Designing a minibinder for a DUF3168 protein

The surface this binder covers is a patch of beta strands, rich in methionine, valine and aromatic side chains, bordered by loops that offer backbone groups and acidic residues. It belongs to a DUF3168 domain-containing protein from Enterobacterales. Every structure and change in binding described here is computed, not measured.

Target sequence: MILEAFTKYLESKGVGKIGKDLFCHYMPPKIPRGYLVMSPSDGIKIDSELKGYYQDIFPFMIRAESIGKVNQLSNVVMEHLSVRDIEINGVYFNLIQVITLPTIYPQNDGGSFEAGVVIEFSCYLK

Starting binder, 66 residues: RPRDDDASGVSFVAFLYQVALRRARRRLGSSSRARRVARDKAVSWAVKRGGYSESEARRSVDKALQ

Structure prediction before any mutation:
């Protein structure tokens, strides 16, 4: 729904291909390179007064084989994380934005490098 | 705690912990309960969404909280 629509938006901009190197919900551990969009750990908040309106965050992961590749993938996606007034699959995002650059982390146990960033959004469902 | 706020640079799981901690503090205040909730959610999140094993996720967040 909301998460899937945002993921589809990213695919439409050339940020990977859903199911290959662009994921929501779950990124398989064997996938060494790509992006994962997540919902908040306690779910997207519901506004008790504004039905159909949602304002929350997507934690976002970038994974790759090297620091250089993480930087390259980060540059590609960051061009599309500040946008207003788009509609995808019945979800109207009036705002998608980031306020920080991705942070690149040391190599994980599996040998990959990862970066994280918080994407802020607000949207209406029809 | 300032150290908890600074842990986001250690690993991706530590980043998830900081995200969860900020959210837990809105409900529970600055407390050991908020830190426990945030740790558990970060581990669960990394395992269920990020493809981590439970042992790797726990190790990564525990290292960040030392």
């Amino acid at each position: 729904m909301i998460l899937e629509a945002f993921t589809k938006y990213l695919e439409s901009k050339g940020v990977g291909k859903i199911g290959k190197d662009l994921f929501c919900h779950y990124m398989p551990p064997k996938i060494p390179r790509g992006y994962l969009v997540m919902s908040p750990s306690d779910g997207i908040k519901i506004d008790s007064e504004l039905k159909g309106y949602y304002q929350d965050i997507f934690p976002f992961m970038i994974r790759a084989e090297s620091i250089g590749k993480v930087n390259q993938l980060s540059n590609v996606v960051m061009e599309h994380l500040s946008v207003r007034d788009i509609e995808i699959n019945g979800v109207y995002f009036n705002l998608i934005q980031v306020i920080t650059l991705p942070t690149i982390y040391p190599q994980n146990d599996g040998g990959s490098f990862e970066a994280g960033v918080v994407i802020e959004f607000s949207c209406y469902l029809k | 705690r300032p150290r908890d706020d600074d842990a986001s640079g250690v690993s991706f799981v530590a980043f998830l912990y900081q995200v969860a901690l900020r959210r837990a503090r809105r409900r529970l205040g600055s407390s050991s309960r908020a830190r426990r909730v945030a740790r558990d959610k970060a581990v669960s999140w990394a395992v269920k969404r990020g493809g981590y094993s439970e042992s790797e996720a726990r190790r990564s967040v525990d290292k960040a909280l030392q």

The binder's first helix lays Phe12, Phe15 and Leu16 on the strands, while its Arg23 forms salt bridges with target Asp42 and Asp56. The second helix hydrogen-bonds to the backbone of the target's loops, and the third reaches target Asp109. Each trial edits the best design so far, called the parent.

Trial 1 changes Gly9 to Tyr in the binder's opening loop, where the glycine only grazes target Tyr105. Compared with the parent, the variant shows a predicted loss of affinity. No reliable bound arrangement emerges, so contacts cannot explain the loss, and the edit is dropped.

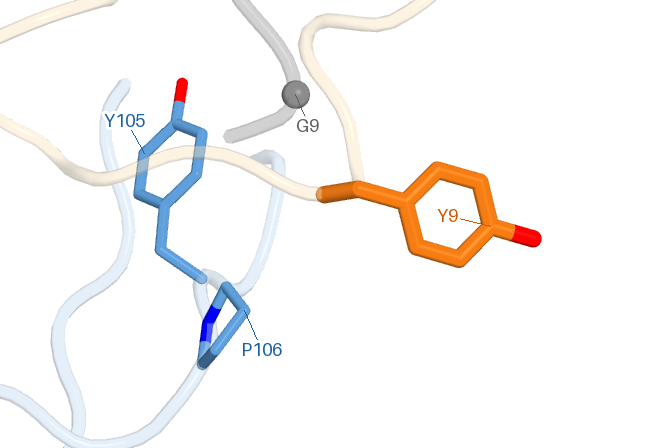
Gly9 to Tyr, overlaid on the parent's pose near target Tyr105 and Pro106, with the old residue gray, the new side chain orange and target residues blue. The close-ups each come from a single predicted structure, whose polar contacts are dashed; the text follows the consensus of the predictions, so the two can differ.

Trial 2 combines Val10 to Ile, Phe12 to Tyr and Arg23 to Ala. Val10 brushes target Tyr105 and Pro106, Phe12 sits against target Met38, Met61, Tyr105, Glu114 and Gly116, and Arg23 supplements its salt bridges with a hydrogen bond to the target's Gly43 backbone. With these edits, the modelled complex is weaker. The binder's placement is uncertain. Losing the salt bridges could be costly, but the edits cannot be separated here.

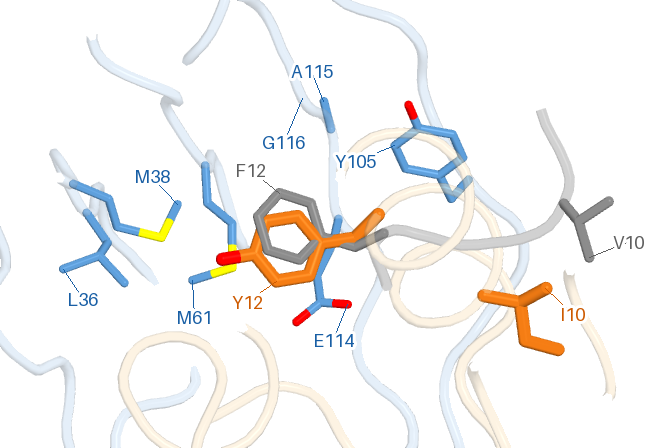
Phe12 to Tyr and Val10 to Ile, overlaid on the parent's pose, with target Met38, Met61 and Tyr105.

Trial 3 makes Phe12 to Tyr alone, adding a hydroxyl to the ring that rests on the target's methionines. The predicted effect on binding is negative. Without a trustworthy pose, we can say only that the starting design takes this substitution poorly.

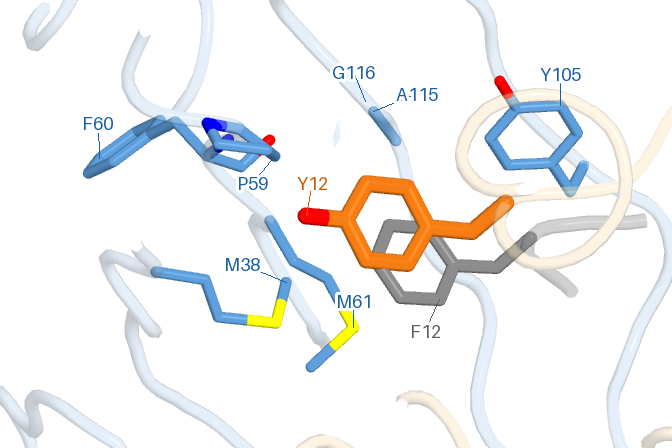
Phe12 to Tyr among target Met38, Phe60, Met61 and Tyr105.

Trial 4 brings Val10 to Tyr, Phe15 to Ile and Arg27 to Tyr. Val10 is peripheral and Arg27, in the first helix, has no lasting contact, whereas Phe15 covers target Tyr105, Gly116, Val117 and Val118. The interface is predicted to be less stable, and its geometry is unresolved. Isoleucine may cover the strands less well than a flat ring, though either tyrosine could contribute.

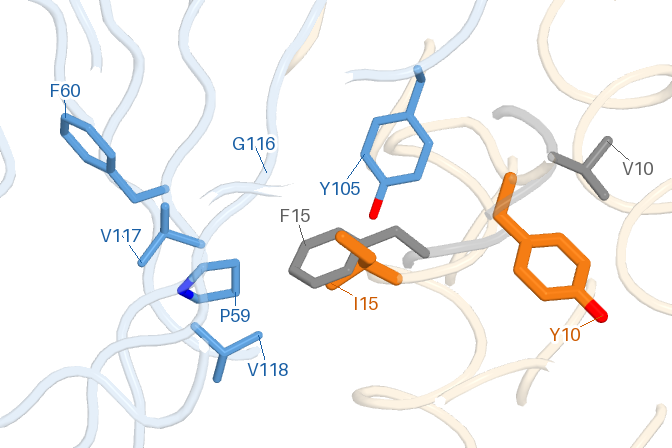
Phe15 to Ile and Val10 to Tyr, with target Tyr105, Gly116, Val117 and Val118.

Trial 5 changes Ser11 to Ile, Phe15 to Leu and Arg59 to Asn. Ser11, in the opening loop, skims the same target Tyr105 that Phe15 leans on, and Arg59, in the third helix, pairs with target Asp109. This binder has lower computed affinity than the parent and no dependable pose. It gives up both an aromatic ring and a charge pair, and either might matter.

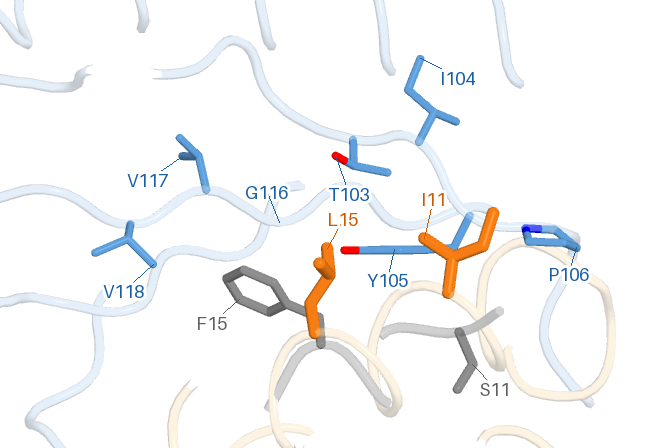
Phe15 to Leu and Ser11 to Ile, overlaid on the parent's pose near target Tyr105, Val117 and Val118.

Trial 6 pairs Ser11 to Thr with Ser60 to Thr. The first serine just reaches target Tyr105, and the second, in the third helix, makes no persistent contact. When the threonines go in, the predicted complex is weaker. It has no well-defined arrangement, and the old contacts offer no explanation.

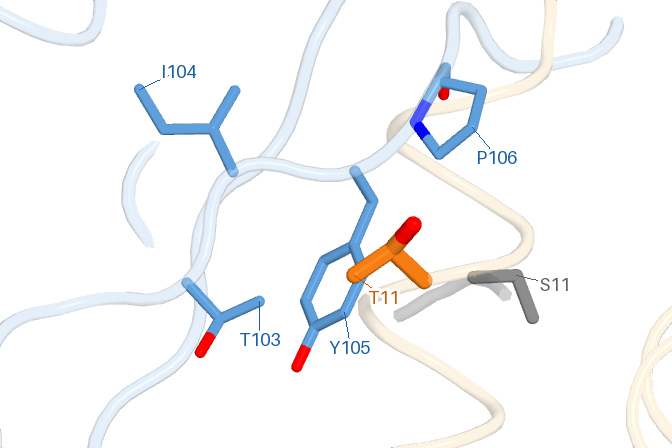
Ser11 to Thr, overlaid on the parent's pose beside target Thr103, Ile104, Tyr105 and Pro106.

Trial 7 changes Gly51 to Trp in the loop after the second helix, which lightly touches target Tyr26, Met27 and Pro29. The computed outlook for binding is unfavorable. The binder cannot be placed with confidence; perhaps this turn needs glycine's backbone freedom or lacks room for an indole.

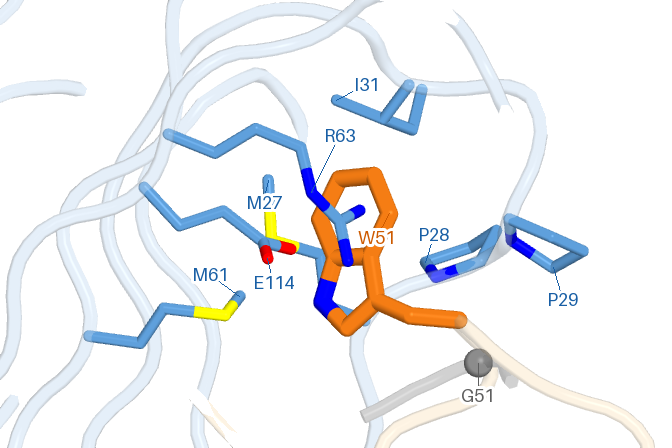
Gly51 to Trp, overlaid on the parent's pose near target Met27, Pro29 and Arg63.

Trial 8 combines Phe15 to Val, Arg27 to Asn and Lys41 to Tyr. Phe15 lies over the target's Gly116 to Val118 stretch, Arg27 has no regular partner, and Lys41, in the second helix, rests against target Ser41. The interface is expected to be less stable, again with no reliable pose. Lost ring packing is a plausible cause, though not isolated. The starting design remains the parent.

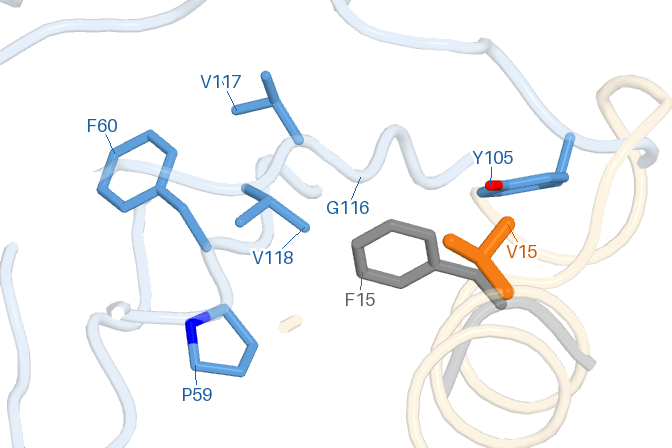
Phe15 to Val, overlaid on the parent's pose, with target Tyr105, Gly116, Val117 and Val118.

Trial 9 changes Arg49 to Gln in the second helix. The arginine lies against target His25 and Met38, hydrogen-bonds to the His25 backbone, and makes a main-chain bond with target Met27. Relative to the parent, the variant shows a large gain in predicted affinity. Glutamine keeps the packing and the Met27 bond, and trades the His25 bond for bonds to the backbone and side chain of target Ser39. Binder Phe12 also picks up target Ala115, and binder Trp45 settles against Ser39. A shorter, neutral amide that both donates and accepts hydrogen bonds probably suits this site better than a long, charged side chain. This becomes the parent.

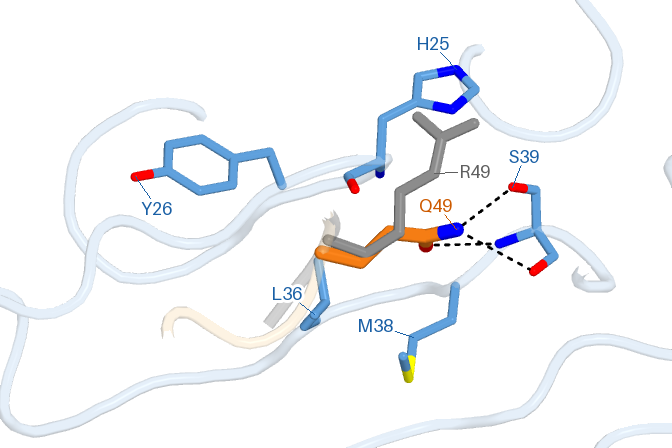
Arg49 to Gln beside target His25, Met38 and Ser39.

Trial 10 changes Phe12 to Thr, replacing the ring that spans target Met38, Met61, Tyr105 and Glu114 through Gly116. With this edit the modelled complex is much weaker. No convincing pose remains, presumably because a small polar residue cannot cover that largely hydrophobic patch. Phe12 stays.

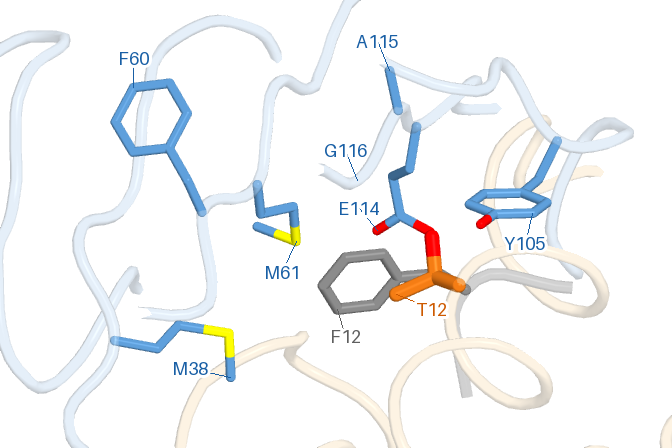
Phe12 to Thr, overlaid on the parent's pose among target Met38, Met61 and Tyr105.

Trial 11 makes Gly9 to Ser and Gly50 to Ala. Gly9 grazes target Tyr105, while Gly50, ending the second helix, hydrogen-bonds through its backbone to target Arg63. The predicted effect on binding is positive. Both positions keep their contacts. Elsewhere, binder Phe15, Leu16 and Val19 gain packing against target Pro59, and binder Trp45 leaves target Ser41. Alanine may steady the helix, but neither edit can be credited alone. Both carry forward.

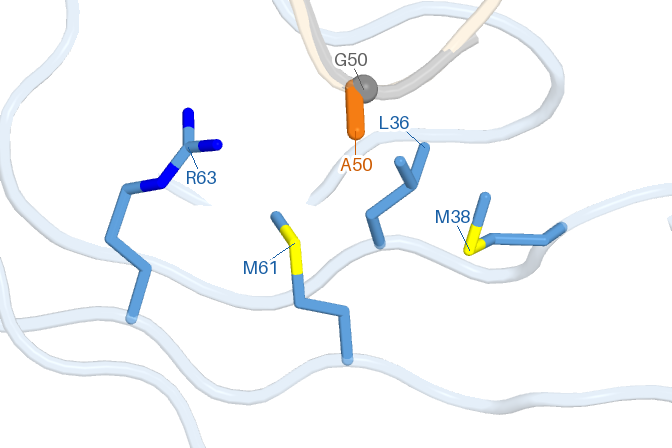
Gly50 to Ala near target Leu36, Met38, Met61 and Arg63.

Trial 12 combines Val10 to Gly, Trp45 to Gln and Lys48 to Arg. Trp45 stretches from the second helix across target Met38, Ser39, Pro40 and Pro59, bonding to the Ser39 backbone. Val10 brushes target Tyr105 and Pro106, and Lys48 brushes target His25 and Tyr26. The resulting interface is predicted to be more stable. Gln45 preserves the backbone bond and lies against target Met38 and Ser41, while Gly10 and Arg48 stay marginal. Binder Gln49 gains a bond to the target's His25 backbone, and binder Ala50 and Arg23 pack against target Met61 and Asp42 respectively, although the first helix loses contacts with target Pro59 and Ala115. The hydrogen bond at binder position 45 may matter more than the bulk, but no edit is isolated. All three join the parent.

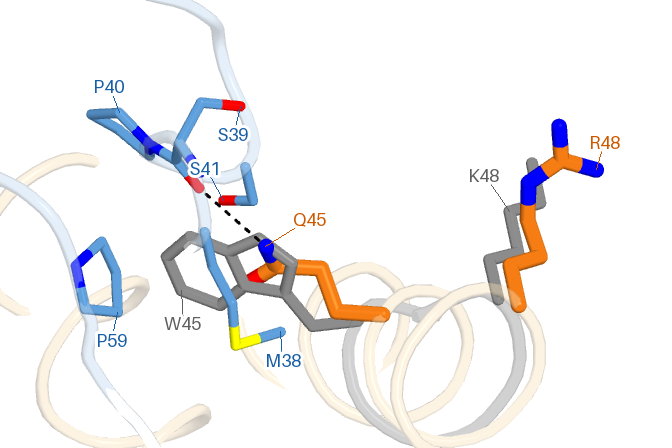
Trp45 to Gln and Lys48 to Arg, with target Met38, Ser39, Pro40, Ser41 and Pro59.

Trial 13 changes Phe15 to Tyr, Tyr52 to Phe and Arg59 to Met. Phe15 covers target Tyr105 and Gly116 through Val118, the loop residue Tyr52 hydrogen-bonds to target Glu114, and Arg59 pairs with target Asp109. Against the parent, computed affinity falls sharply. Tyr15 bonds to the target's Val117 backbone but retains packing only with Val118. Phe52 still touches Glu114 without the hydrogen bond, and Met59 has no steady partner. Each edit removes something, so the cost may be shared, and none is kept.

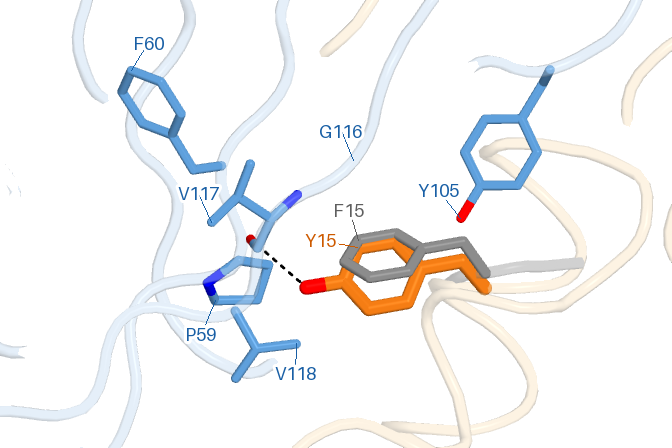
Phe15 to Tyr with target Tyr105, Gly116, Val117 and Val118.

Trial 14 pairs Phe12 to Ile with Gln45 to Arg. Both old residues touch target Met38, the ring as part of its broad footprint and the amide while bonding to the target's Ser39 backbone. Once these edits are introduced, the predicted complex is far weaker. Arg45 reproduces glutamine's contacts, but Ile12 no longer reaches target Met38 or Gly116. That points toward the missing ring, without excluding a penalty for the added charge. The parent is unchanged.

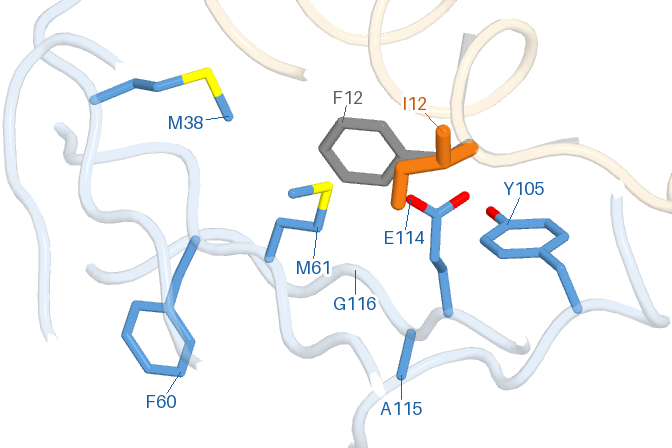
Phe12 to Ile among target Met38, Met61, Tyr105 and Gly116.

Trial 15 makes Ala50 to Thr and Glu56 to Phe. Ala50 contacts target Met61 and Arg63. Glu56, in the third helix, bonds to the backbone of target Asp109 despite their like charges. The computed outlook for binding is strongly negative. Thr50 keeps alanine's contacts and Phe56 rests on target Asn108 and Asp109, but the Asp109 backbone bond disappears, as does binder Arg59's salt bridge. Those losses may outweigh the relief of repulsion, and a branched threonine may also strain the helix. Both edits are discarded.

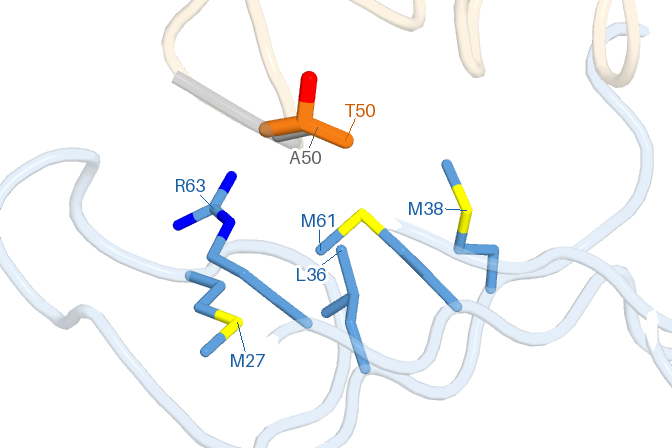
Ala50 to Thr near target Met38, Met61 and Arg63.

Trial 16 applies Phe12 to Tyr to the current parent, where the ring touches target Met38, Met61, Tyr105, Glu114 and Gly116. The interface is predicted to be about as stable as before. Tyrosine keeps those contacts, adds target Phe60 and Ala115, and bonds to the Phe60 backbone. Meanwhile binder Leu16 loses target Met38, and binder Arg27 loses a salt bridge it has acquired with target Asp42, so gains and losses may cancel. Given trial 3, tolerance of tyrosine seems to depend on the rest of the binder. The parent stays.

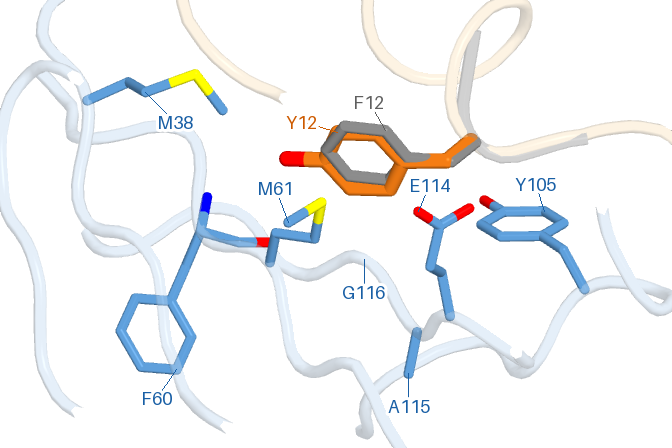
Phe12 to Tyr with target Met38, Phe60, Met61 and Ala115.

The best design is the one from trial 12, with predicted binding far better than at the start. It carries Gly9 to Ser, Val10 to Gly, Trp45 to Gln, Lys48 to Arg, Arg49 to Gln and Gly50 to Ala.

Final binder: RPRDDDASSGSFVAFLYQVALRRARRRLGSSSRARRVARDKAVSQAVRQAGYSESEARRSVDKALQ

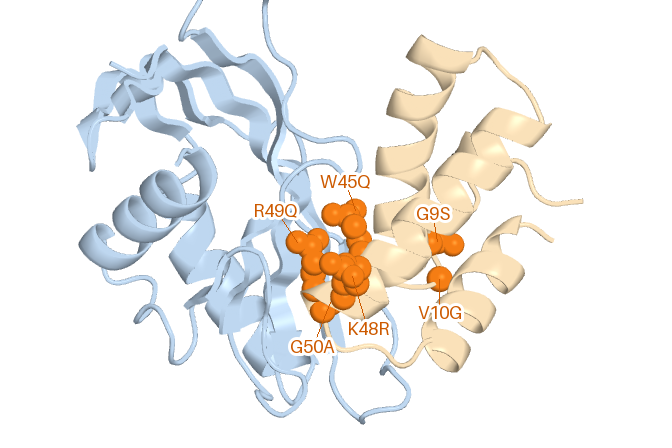
The whole final complex, with the target pale blue, the binder pale orange and side chains that differ from the start as orange spheres.

The predictions favor a binder with aromatic rings on the strands and polar groups along the loops. Binder position 12 suits phenylalanine, with tyrosine tolerated in the final design, and position 15 appears to prefer phenylalanine, though it is never edited alone. Glutamine at 49, beside target His25 and Met38, is the clearest single improvement, while glutamine at 45 and alanine at 50 belong to favorable combinations. Around this core, the best model pairs binder Arg23 with target Asp42 and Asp56, binder Arg27 with target Asp42, binder Tyr52 with target Glu114, and binder Glu56 and Arg59 with target Asp109. The predictions disfavor small or aliphatic replacements for the central rings, bulky aromatics at binder loop positions 9 and 51, and combinations that trade the outer hydrogen bonds and salt bridges for hydrophobic side chains.